Mutating a minibinder against a Bacteroides glycosyltransferase

The binder covers a largely hydrophobic surface of a Bacteroides glycosyltransferase, where strands bearing isoleucines and aromatic residues meet a helix bearing leucines and arginines. The starting design, a 66-residue minibinder, lays its helix across this surface, with its third strand alongside. All structures and binding changes here are computed from modelled interfaces, and none is measured.

Target sequence: MGRIVFAGNTAWGMYNFRGKLMKRLLTLGHEVIVIVPYDEYIHELSKLGLKVETVKLKAKSLNPWFDLRLLIQYYKFLAKLRPDICFFYTIKPNIYASIAASLLKIPHIAITTGLGYAFLSKNMISKIVKVLYEN

Starting binder: MKIKVKIKVRDKKDGSDKEIIKTKEIDDKDVSDLEIQQKVEELVVDAYLKAEDEGFKVIGVEVRID

Co-folded model of the target and the binder:
């Protein structure tokens, strides 16, 4: 039995695209925490049996103060939770939650649409997934 | 396409490092990005669950898609 964190930029997206996976992990006896901004789908995530933590995230903002605040929020959550593995989705969680998890040496995978904006060339590297190691 | 998940693990008993590898080959005709993401997620979860069942601590995750 372990502790698993999922983080994305909307509760709607996490519920609709990853709800089945998260429910499977709960059914197998794992603790599952989802970290998302507040939206009306928080209720649907809670109904699955997930623990929900909220962050203040402005996906379209270019204000670096909001991004720094977001990084600090992820760091505080991850430091307290010490999950065994994390799954991150979408641009800002992929960047800032990954930075926080790397600082805390927590294993994580960042999942992007379109096969990895950080790794892709249109030629042959079909890999989307950014993987960071913890020692 | 071939999805290869490599999870680095540490044996809790002796501290040795090992790898758990899960591979899935899928027909990539008309496969959406979301379906690929979900297959990756499933493989990573399956490898994590195997590591936990065997008393290993996960220390890293690597995914390769060919």
């Amino acid at each position: 039995m372990g502790r698993i964190v999922f983080a994305g930029n909307t509760a709607w997206g996490m519920y609709n695209f990853r709800g089945k996976l998260m429910k499977r992990l709960l059914t197998l006896g794992h603790e599952v925490i989802v970290i998302v901004p507040y939206d009306e789908y928080i209720h649907e995530l809670s109904k699955l049996g997930l623990k929900v933590e909220t962050v203040k995230l402005k996906a379209k903002s270019l204000n670096p103060w909001f991004d720094l605040r977001l990084l600090i929020q992820y760091y505080k959550f991850l430091a307290k939770l010490r999950p065994d593995i994390c799954f991150f989705y979408t641009i800002k969680p992929n960047i800032y939650a990954s930075i926080a998890a790397s600082l805390l040496k927590i294993p994580h995978i960042a999942i992007t649409t379109g096969l990895g904006y950080a790794f892709l060339s249109k030629n042959m590297i079909s890999k989307i997934v950014k993987v960071l190691y913890e020692n | 396409m071939k999805i290869k998940v490599k999870i680095k693990v540490r044996d809790k008993k002796d501290g040795s490092d090992k790898e758990i590898i899960k591979t899935k080959e899928i027909d990539d005709k008309d496969v959406s990005d979301l379906e690929i993401q979900q297959k990756v997620e499933e493989l990573v979860v399956d490898a994590y669950l195997k590591a936990e069942d065997e008393g290993f601590k996960v220390i890293g995750v690597e995914v390769r898609i060919d």

Mutations are always in the binder. Each mutant is built from, and compared with, the template, meaning the best design so far.

Mutant 1. What does Lys57Trp + Arg64Lys do? Result: predicted affinity decreases. Both positions lie on the binder's third strand, and neither makes steady contact with the target before or after, so the contacts do not explain the loss.

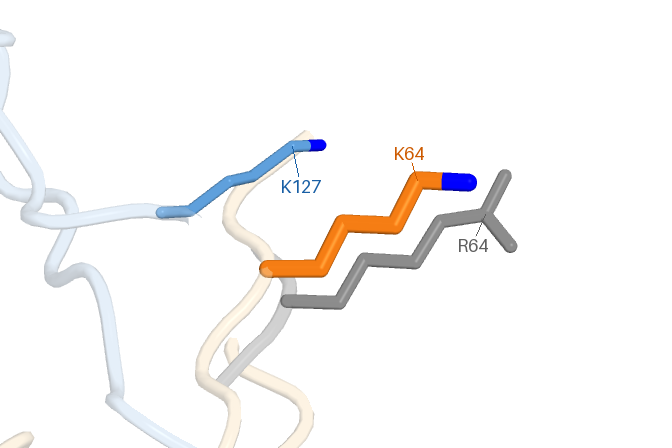
Arg64Lys near target Lys127, with the old side chain gray, the new one orange and the target blue. Each close-up shows one of several predicted models, with close polar atoms joined by dashes; the text goes by what most predictions agree on, which may be fewer bonds.

Mutant 2. How does Tyr48Trp + Val61Asn fare? Result: predicted binding is much weaker. On the helix, Trp48 keeps the tyrosine's contacts with target Ile4, His30, Asp84 and Ile85 and adds Gly2. On the strand, Asn61 hydrogen-bonds to the backbone of target His108 and lies against Ile109, which the valine only grazed. Binder Glu52 loses its hydrogen bond to target Met1. The larger ring may fit poorly, or a polar amide may be costly among hydrophobic neighbors.

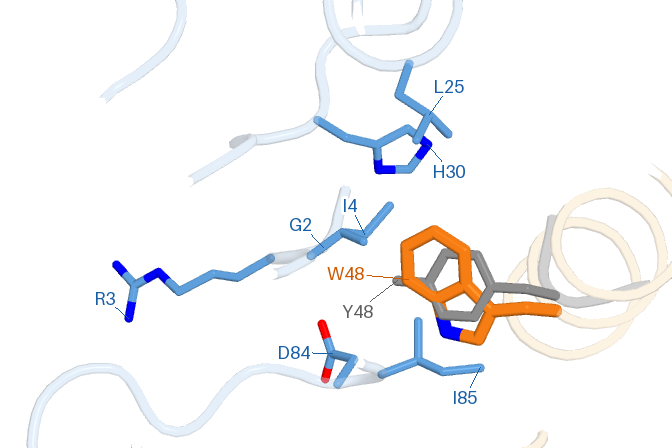
Tyr48Trp among target Ile4, His30, Asp84 and Ile85.

Mutant 3. What follows from Glu52Gly + Ile65Tyr? Result: predicted binding is essentially unchanged. Glycine gives up the glutamate's contact with target Met1, including the backbone hydrogen bond, while strand position 65 only brushes the target with either side chain. The glutamate seems to contribute little, and the template stays.

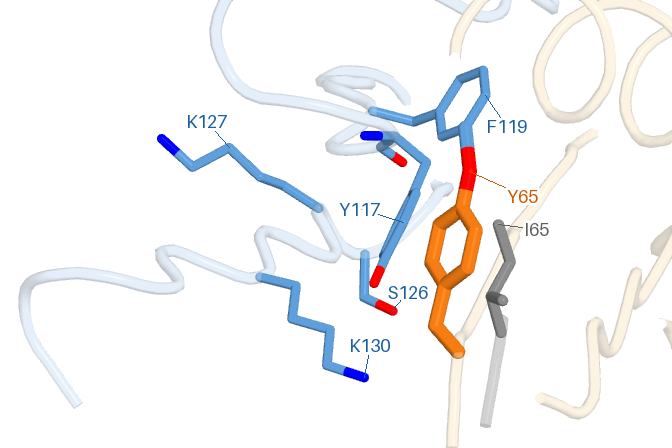
Ile65Tyr near target Tyr117, Ser126 and Lys127.

Mutant 4. What about Val40Leu + Glu41Ile, both on the helix? Result: the calculation strongly disfavors the pair. Val40 hardly reaches the target, but Glu41 lies against target Leu21 and Ile111, forms a salt bridge with Arg18 and hydrogen-bonds to Tyr89. Isoleucine can make neither polar interaction, which may matter, but the mutant cannot be placed reliably and its contacts are unknown.

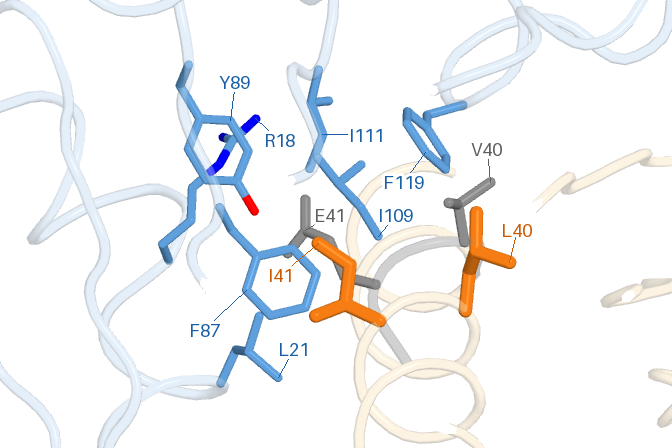
Val40Leu + Glu41Ile near target Arg18, Leu21, Tyr89 and Ile109.

Mutant 5. How does Leu49Lys + Val61Ala compare? Result: predicted affinity decreases sharply, and no dependable binding arrangement emerges. In the template, helix residue Leu49 rests against target Leu28 and His30, and Val61 skims Ile85 and Ile109. Adding charge at one nonpolar contact and trimming another could each be responsible.

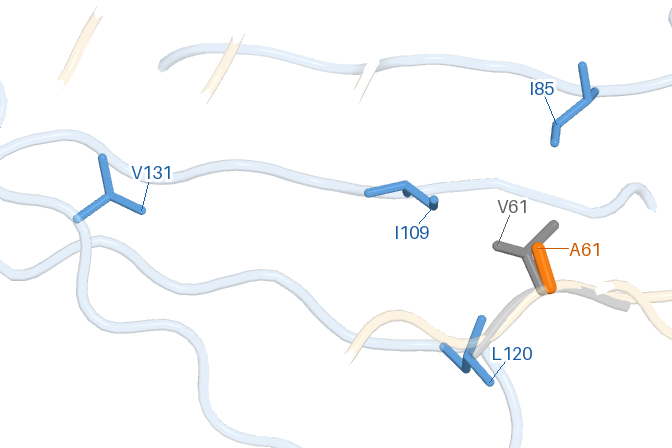
Val61Ala near target Ile85 and Ile109.

Mutant 6. What happens with Glu52Phe + Asp53Ser? Result: the mutant is predicted to bind more tightly and becomes the template. Phe52 trades the backbone hydrogen bond for ring contacts with target Met1, Gly2 and His30. Binder Tyr48 gains a hydrogen bond to target His30 and leaves Asp84. Helix position 53 has no steady contact either way, so the ring's wider coverage is the likelier cause, though it is not tested alone.

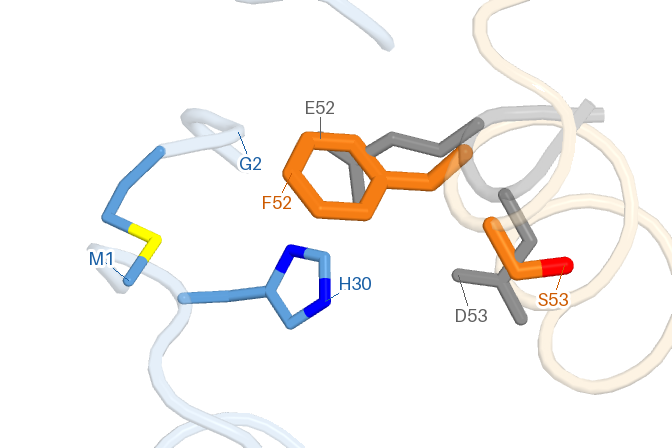
Glu52Phe + Asp53Ser beside target Met1, Gly2 and His30.

Mutant 7. What is the effect of Gln37Arg + Glu62Lys? Result: the pair is predicted to impair binding. On the helix, Arg37 still meets target Ile111 and Thr113 but loses the glutamine's hydrogen bond to the Thr112 backbone. Binder Leu34 and Gln38 also let go of target Phe17, while strand residue Lys62 only grazes the target. A long, positive side chain may be awkward so near target Arg18.

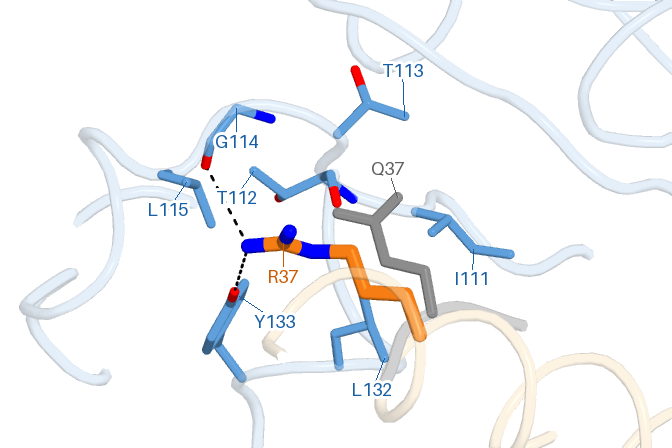
Gln37Arg beside target Ile111, Thr112 and Thr113.

Mutant 8. Where does Val45Trp + Ile59Tyr lead? Result: predicted binding is far weaker, with no trustworthy model of the complex. Val45, on the helix, nestles among target Leu21, Leu25 and Phe87, whereas strand residue Ile59 is peripheral. Tryptophan is plausibly too big for the valine's niche.

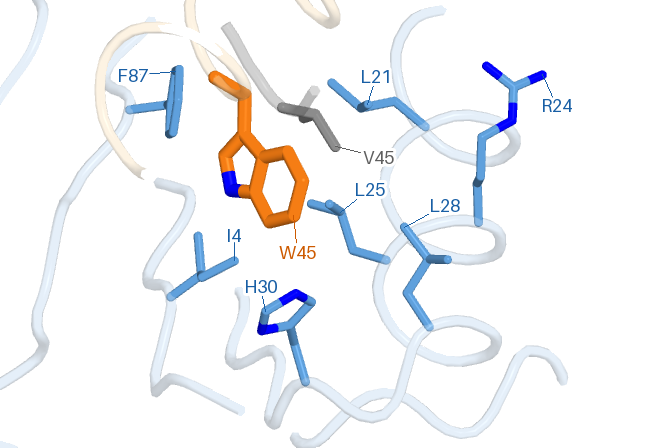
Val45Trp among target Leu21, Leu25 and Phe87.

Mutant 9. What does Asp46Tyr + Leu49Lys do on the helix? Result: predicted affinity decreases greatly. Tyr46 loses the aspartate's salt bridge to target Arg24, and Lys49 keeps target Leu28 but not His30. The binder shifts, and despite new contacts nearby, its Val45 leaves target Leu21 and Phe87. Removing a negative charge and adding a positive one near Arg24 may unseat the helix.

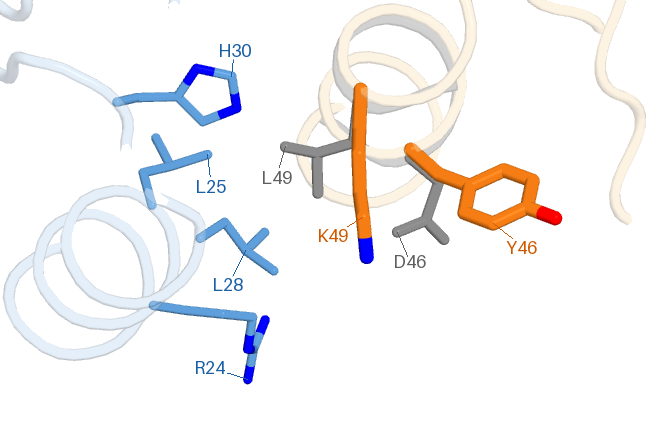
Asp46Tyr + Leu49Lys facing target Arg24, Leu28 and His30.

Mutant 10. How does Glu41Ala + Leu49Tyr fare? Result: it is predicted to bind much more weakly, and its placement is too uncertain to read contacts from. Alanine cannot bond with target Arg18 or Tyr89, and tyrosine may crowd the leucine's place by target Leu28 and His30. Either could account for the loss.

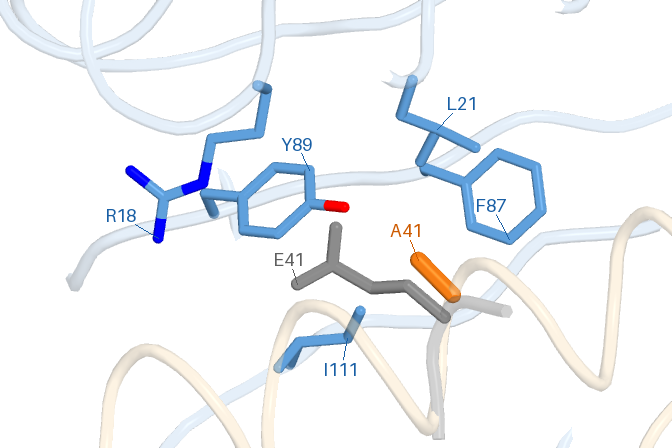
Glu41Ala near target Arg18, Leu21 and Tyr89.

Mutant 11. What comes of Gln38Asn + Asp46Glu? Result: the calculation disfavors the mutant. The shorter amide at helix position 38 switches its hydrogen bond from the backbone of target Phe17 to Arg18. Glu46 keeps the negative charge yet loses the salt bridge to target Arg24, suggesting that length matters too. Binder Val45 also loses contact with target Leu25.

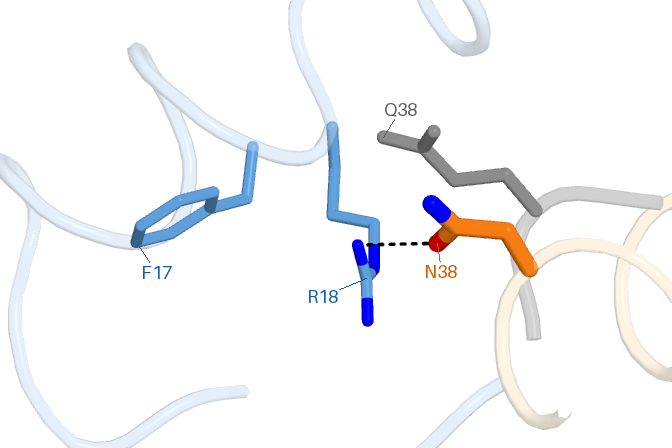
Gln38Asn beside target Phe17 and Arg18.

Mutant 12. And Gln37Asn + Gln38Phe? Result: predicted affinity holds about steady, so the template stays. The binder shifts, but Asn37 retains target Ile111 and the hydrogen bond to the Thr112 backbone. Phe38 lies against target Phe17 and Arg18, perhaps making up for the glutamine's lost hydrogen bond.

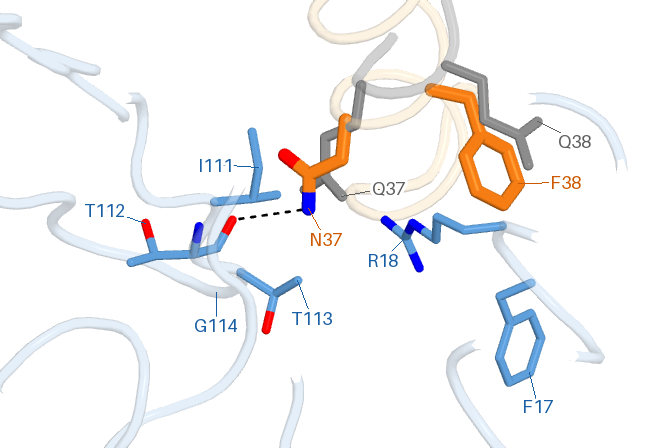
Gln37Asn + Gln38Phe near target Phe17, Arg18, Ile111 and Thr112.

Mutant 13. What does Glu41Ser + Val63Ala do? Result: predicted affinity increases, and this becomes the template. Ser41 gives up the salt bridge and nonpolar contacts but keeps the hydrogen bond to target Tyr89. On the strand, Ala63 draws back from target Ile109 while Val61 settles against it. The salt bridge therefore appears dispensable. The Tyr89 bond, which isoleucine and alanine cannot make, may be what counts at 41, though every mutation there has a partner.

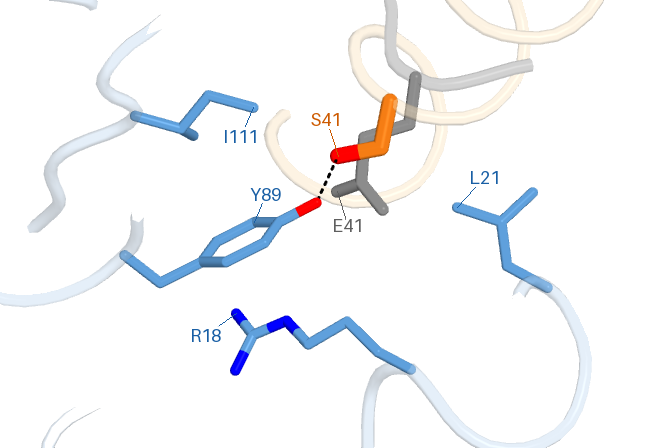
Glu41Ser near target Arg18, Leu21, Tyr89 and Ile111.

Mutant 14. How does Gln37Ser + Glu62Ser compare? Result: the pair is predicted to improve binding and is carried forward. Ser37 keeps the hydrogen bond that the glutamine makes to target Arg18 in this template, while dropping its contacts with Ile111, Thr112 and Thr113. Ser62 only brushes target Tyr133. Lost contacts do not explain a gain, although a short side chain may hold Arg18 at less cost in flexibility.

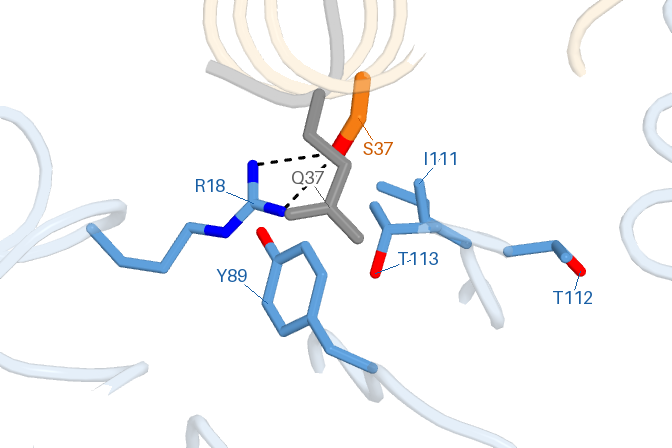
Gln37Ser near target Arg18, Ile111 and Thr112.

Mutant 15. What happens with Tyr48Phe + Ile59Leu? Result: predicted binding stays about level, and the template is kept. Phe48 loses target Leu25 and His30, hydrogen bond included, but holds Ile4 and Ile85 and adds Asp84. Position 59 still just skims target Pro107. The tyrosine's hydroxyl seems optional, although a new hydrogen bond from binder Asp33 to the backbone of target Gly114 could compensate.

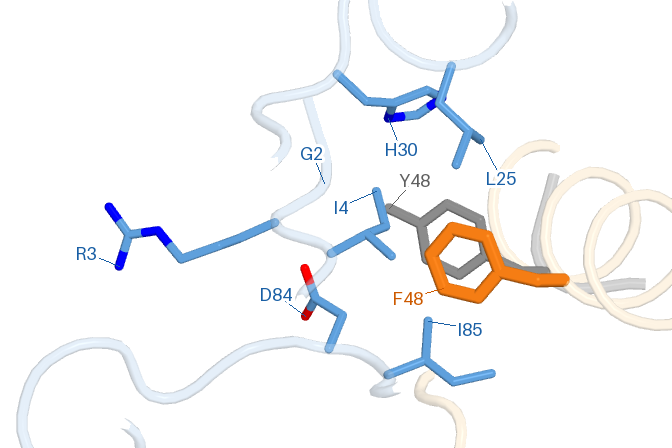
Tyr48Phe among target Ile4, His30, Asp84 and Ile85.

Mutant 16. What about Leu34Ile + Ile59Leu? Result: the calculation shows no clear preference, leaving the template in place. The binder shifts, but helix residue Ile34 still covers target Phe17 and also reaches Thr113, while Leu59 remains marginal. These isomers seem to serve equally well.

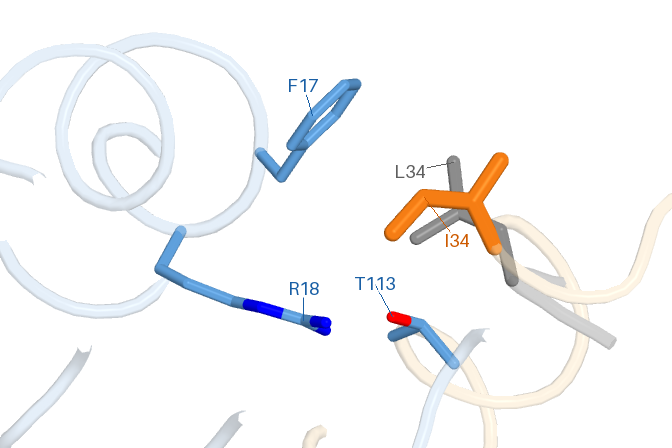
Leu34Ile beside target Phe17 and Thr113.

Mutant 17. What follows from Tyr48Phe + Arg64Thr? Result: predicted affinity is much the same, and neither mutation is kept. Although the binder shifts, Phe48 again meets target Ile4, Asp84 and Ile85, and position 64 has no steady contact. This supports the inference that the ring matters more than its hydroxyl.

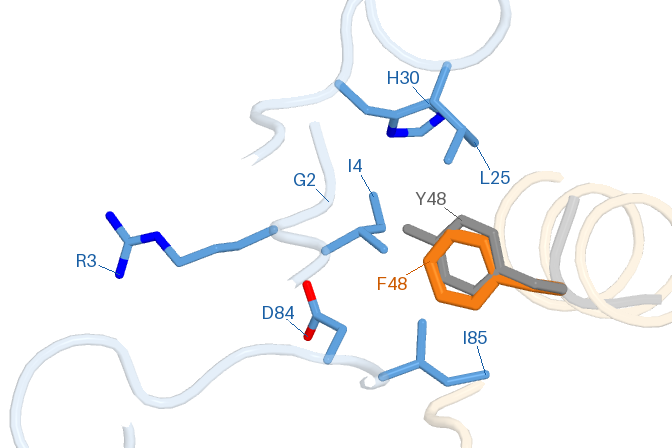
Tyr48Phe near target Ile4, Leu25, His30 and Ile85.

Mutant 18. How does Tyr48His + Asp66Ser fare? Result: predicted binding is far weaker. The binder moves, carrying His48 from the tyrosine's site to target Phe87 and Ile109. Despite new contacts farther along the helix, binder Val44 loses target Phe87, and binder Leu49 loses target Leu28 and His30. Since strand position 66 has no steady contact either way, the smaller, more polar ring is the likelier cause.

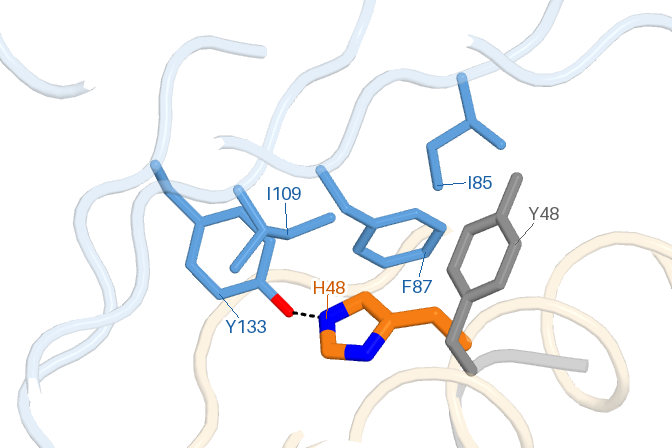
Tyr48His near target Ile85, Phe87 and Ile109, with the old binder laid onto the new pose.

Mutant 19. What does Leu34Ile + Ile65Leu do? Result: predicted binding shows little change, and the template stands. Ile34 keeps the hydrophobic contact with target Phe17. Leu65 rests against target Val129, where the isoleucine only grazed Ser126, but the added contact brings no evident benefit.

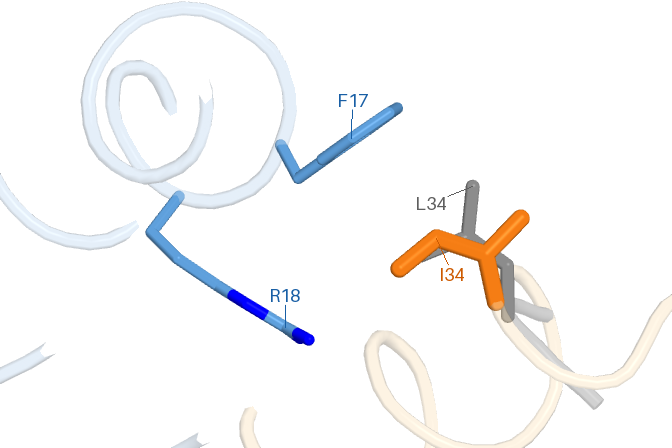
Leu34Ile beside target Phe17 and Arg18.

The best design is mutant 14, which carries Gln37Ser + Glu41Ser + Glu52Phe + Asp53Ser + Glu62Ser + Val63Ala. It is predicted to bind much more tightly than the starting design, with a confidently modelled interface.

Final binder: MKIKVKIKVRDKKDGSDKEIIKTKEIDDKDVSDLEISQKVSELVVDAYLKAFSEGFKVIGVSARID

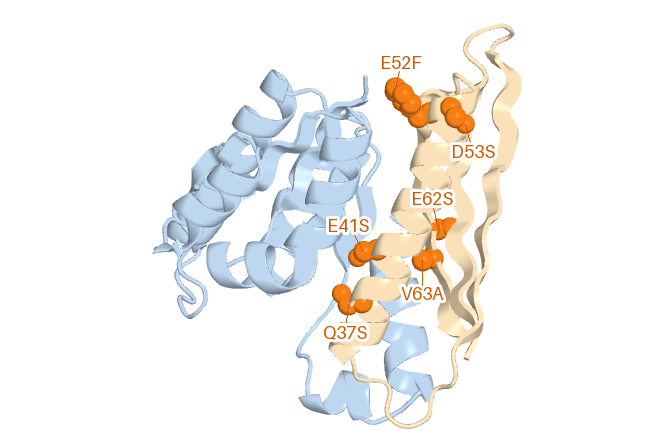
The final complex, with the target pale blue, the binder pale orange and side chains that differ from the start as orange spheres.

What does this target want? With the caution that mutations come in pairs, the predictions favor a binder helix with a closely fitted hydrophobic face: Val44 and Val45 over target Phe87 and its neighbors, tyrosine or phenylalanine at 48 against target Ile4 and Ile85, Leu49 against target Leu28 and His30, and Phe52 over target Met1. Leucine or isoleucine at 34 covers target Phe17, and Val61 on the strand meets target Ile85 and Ile109. For polar contacts they favor short side chains, with Ser37, Ser41 and Asp46 facing target Arg18, Tyr89 and Arg24, respectively.

The predictions disfavor mutants with arginine at 37, isoleucine or alanine at 41, tryptophan at 45, tyrosine or glutamate at 46, tryptophan or histidine at 48, lysine or tyrosine at 49, and asparagine or alanine at 61. Across these designs, fit appears to matter more than adding contacts.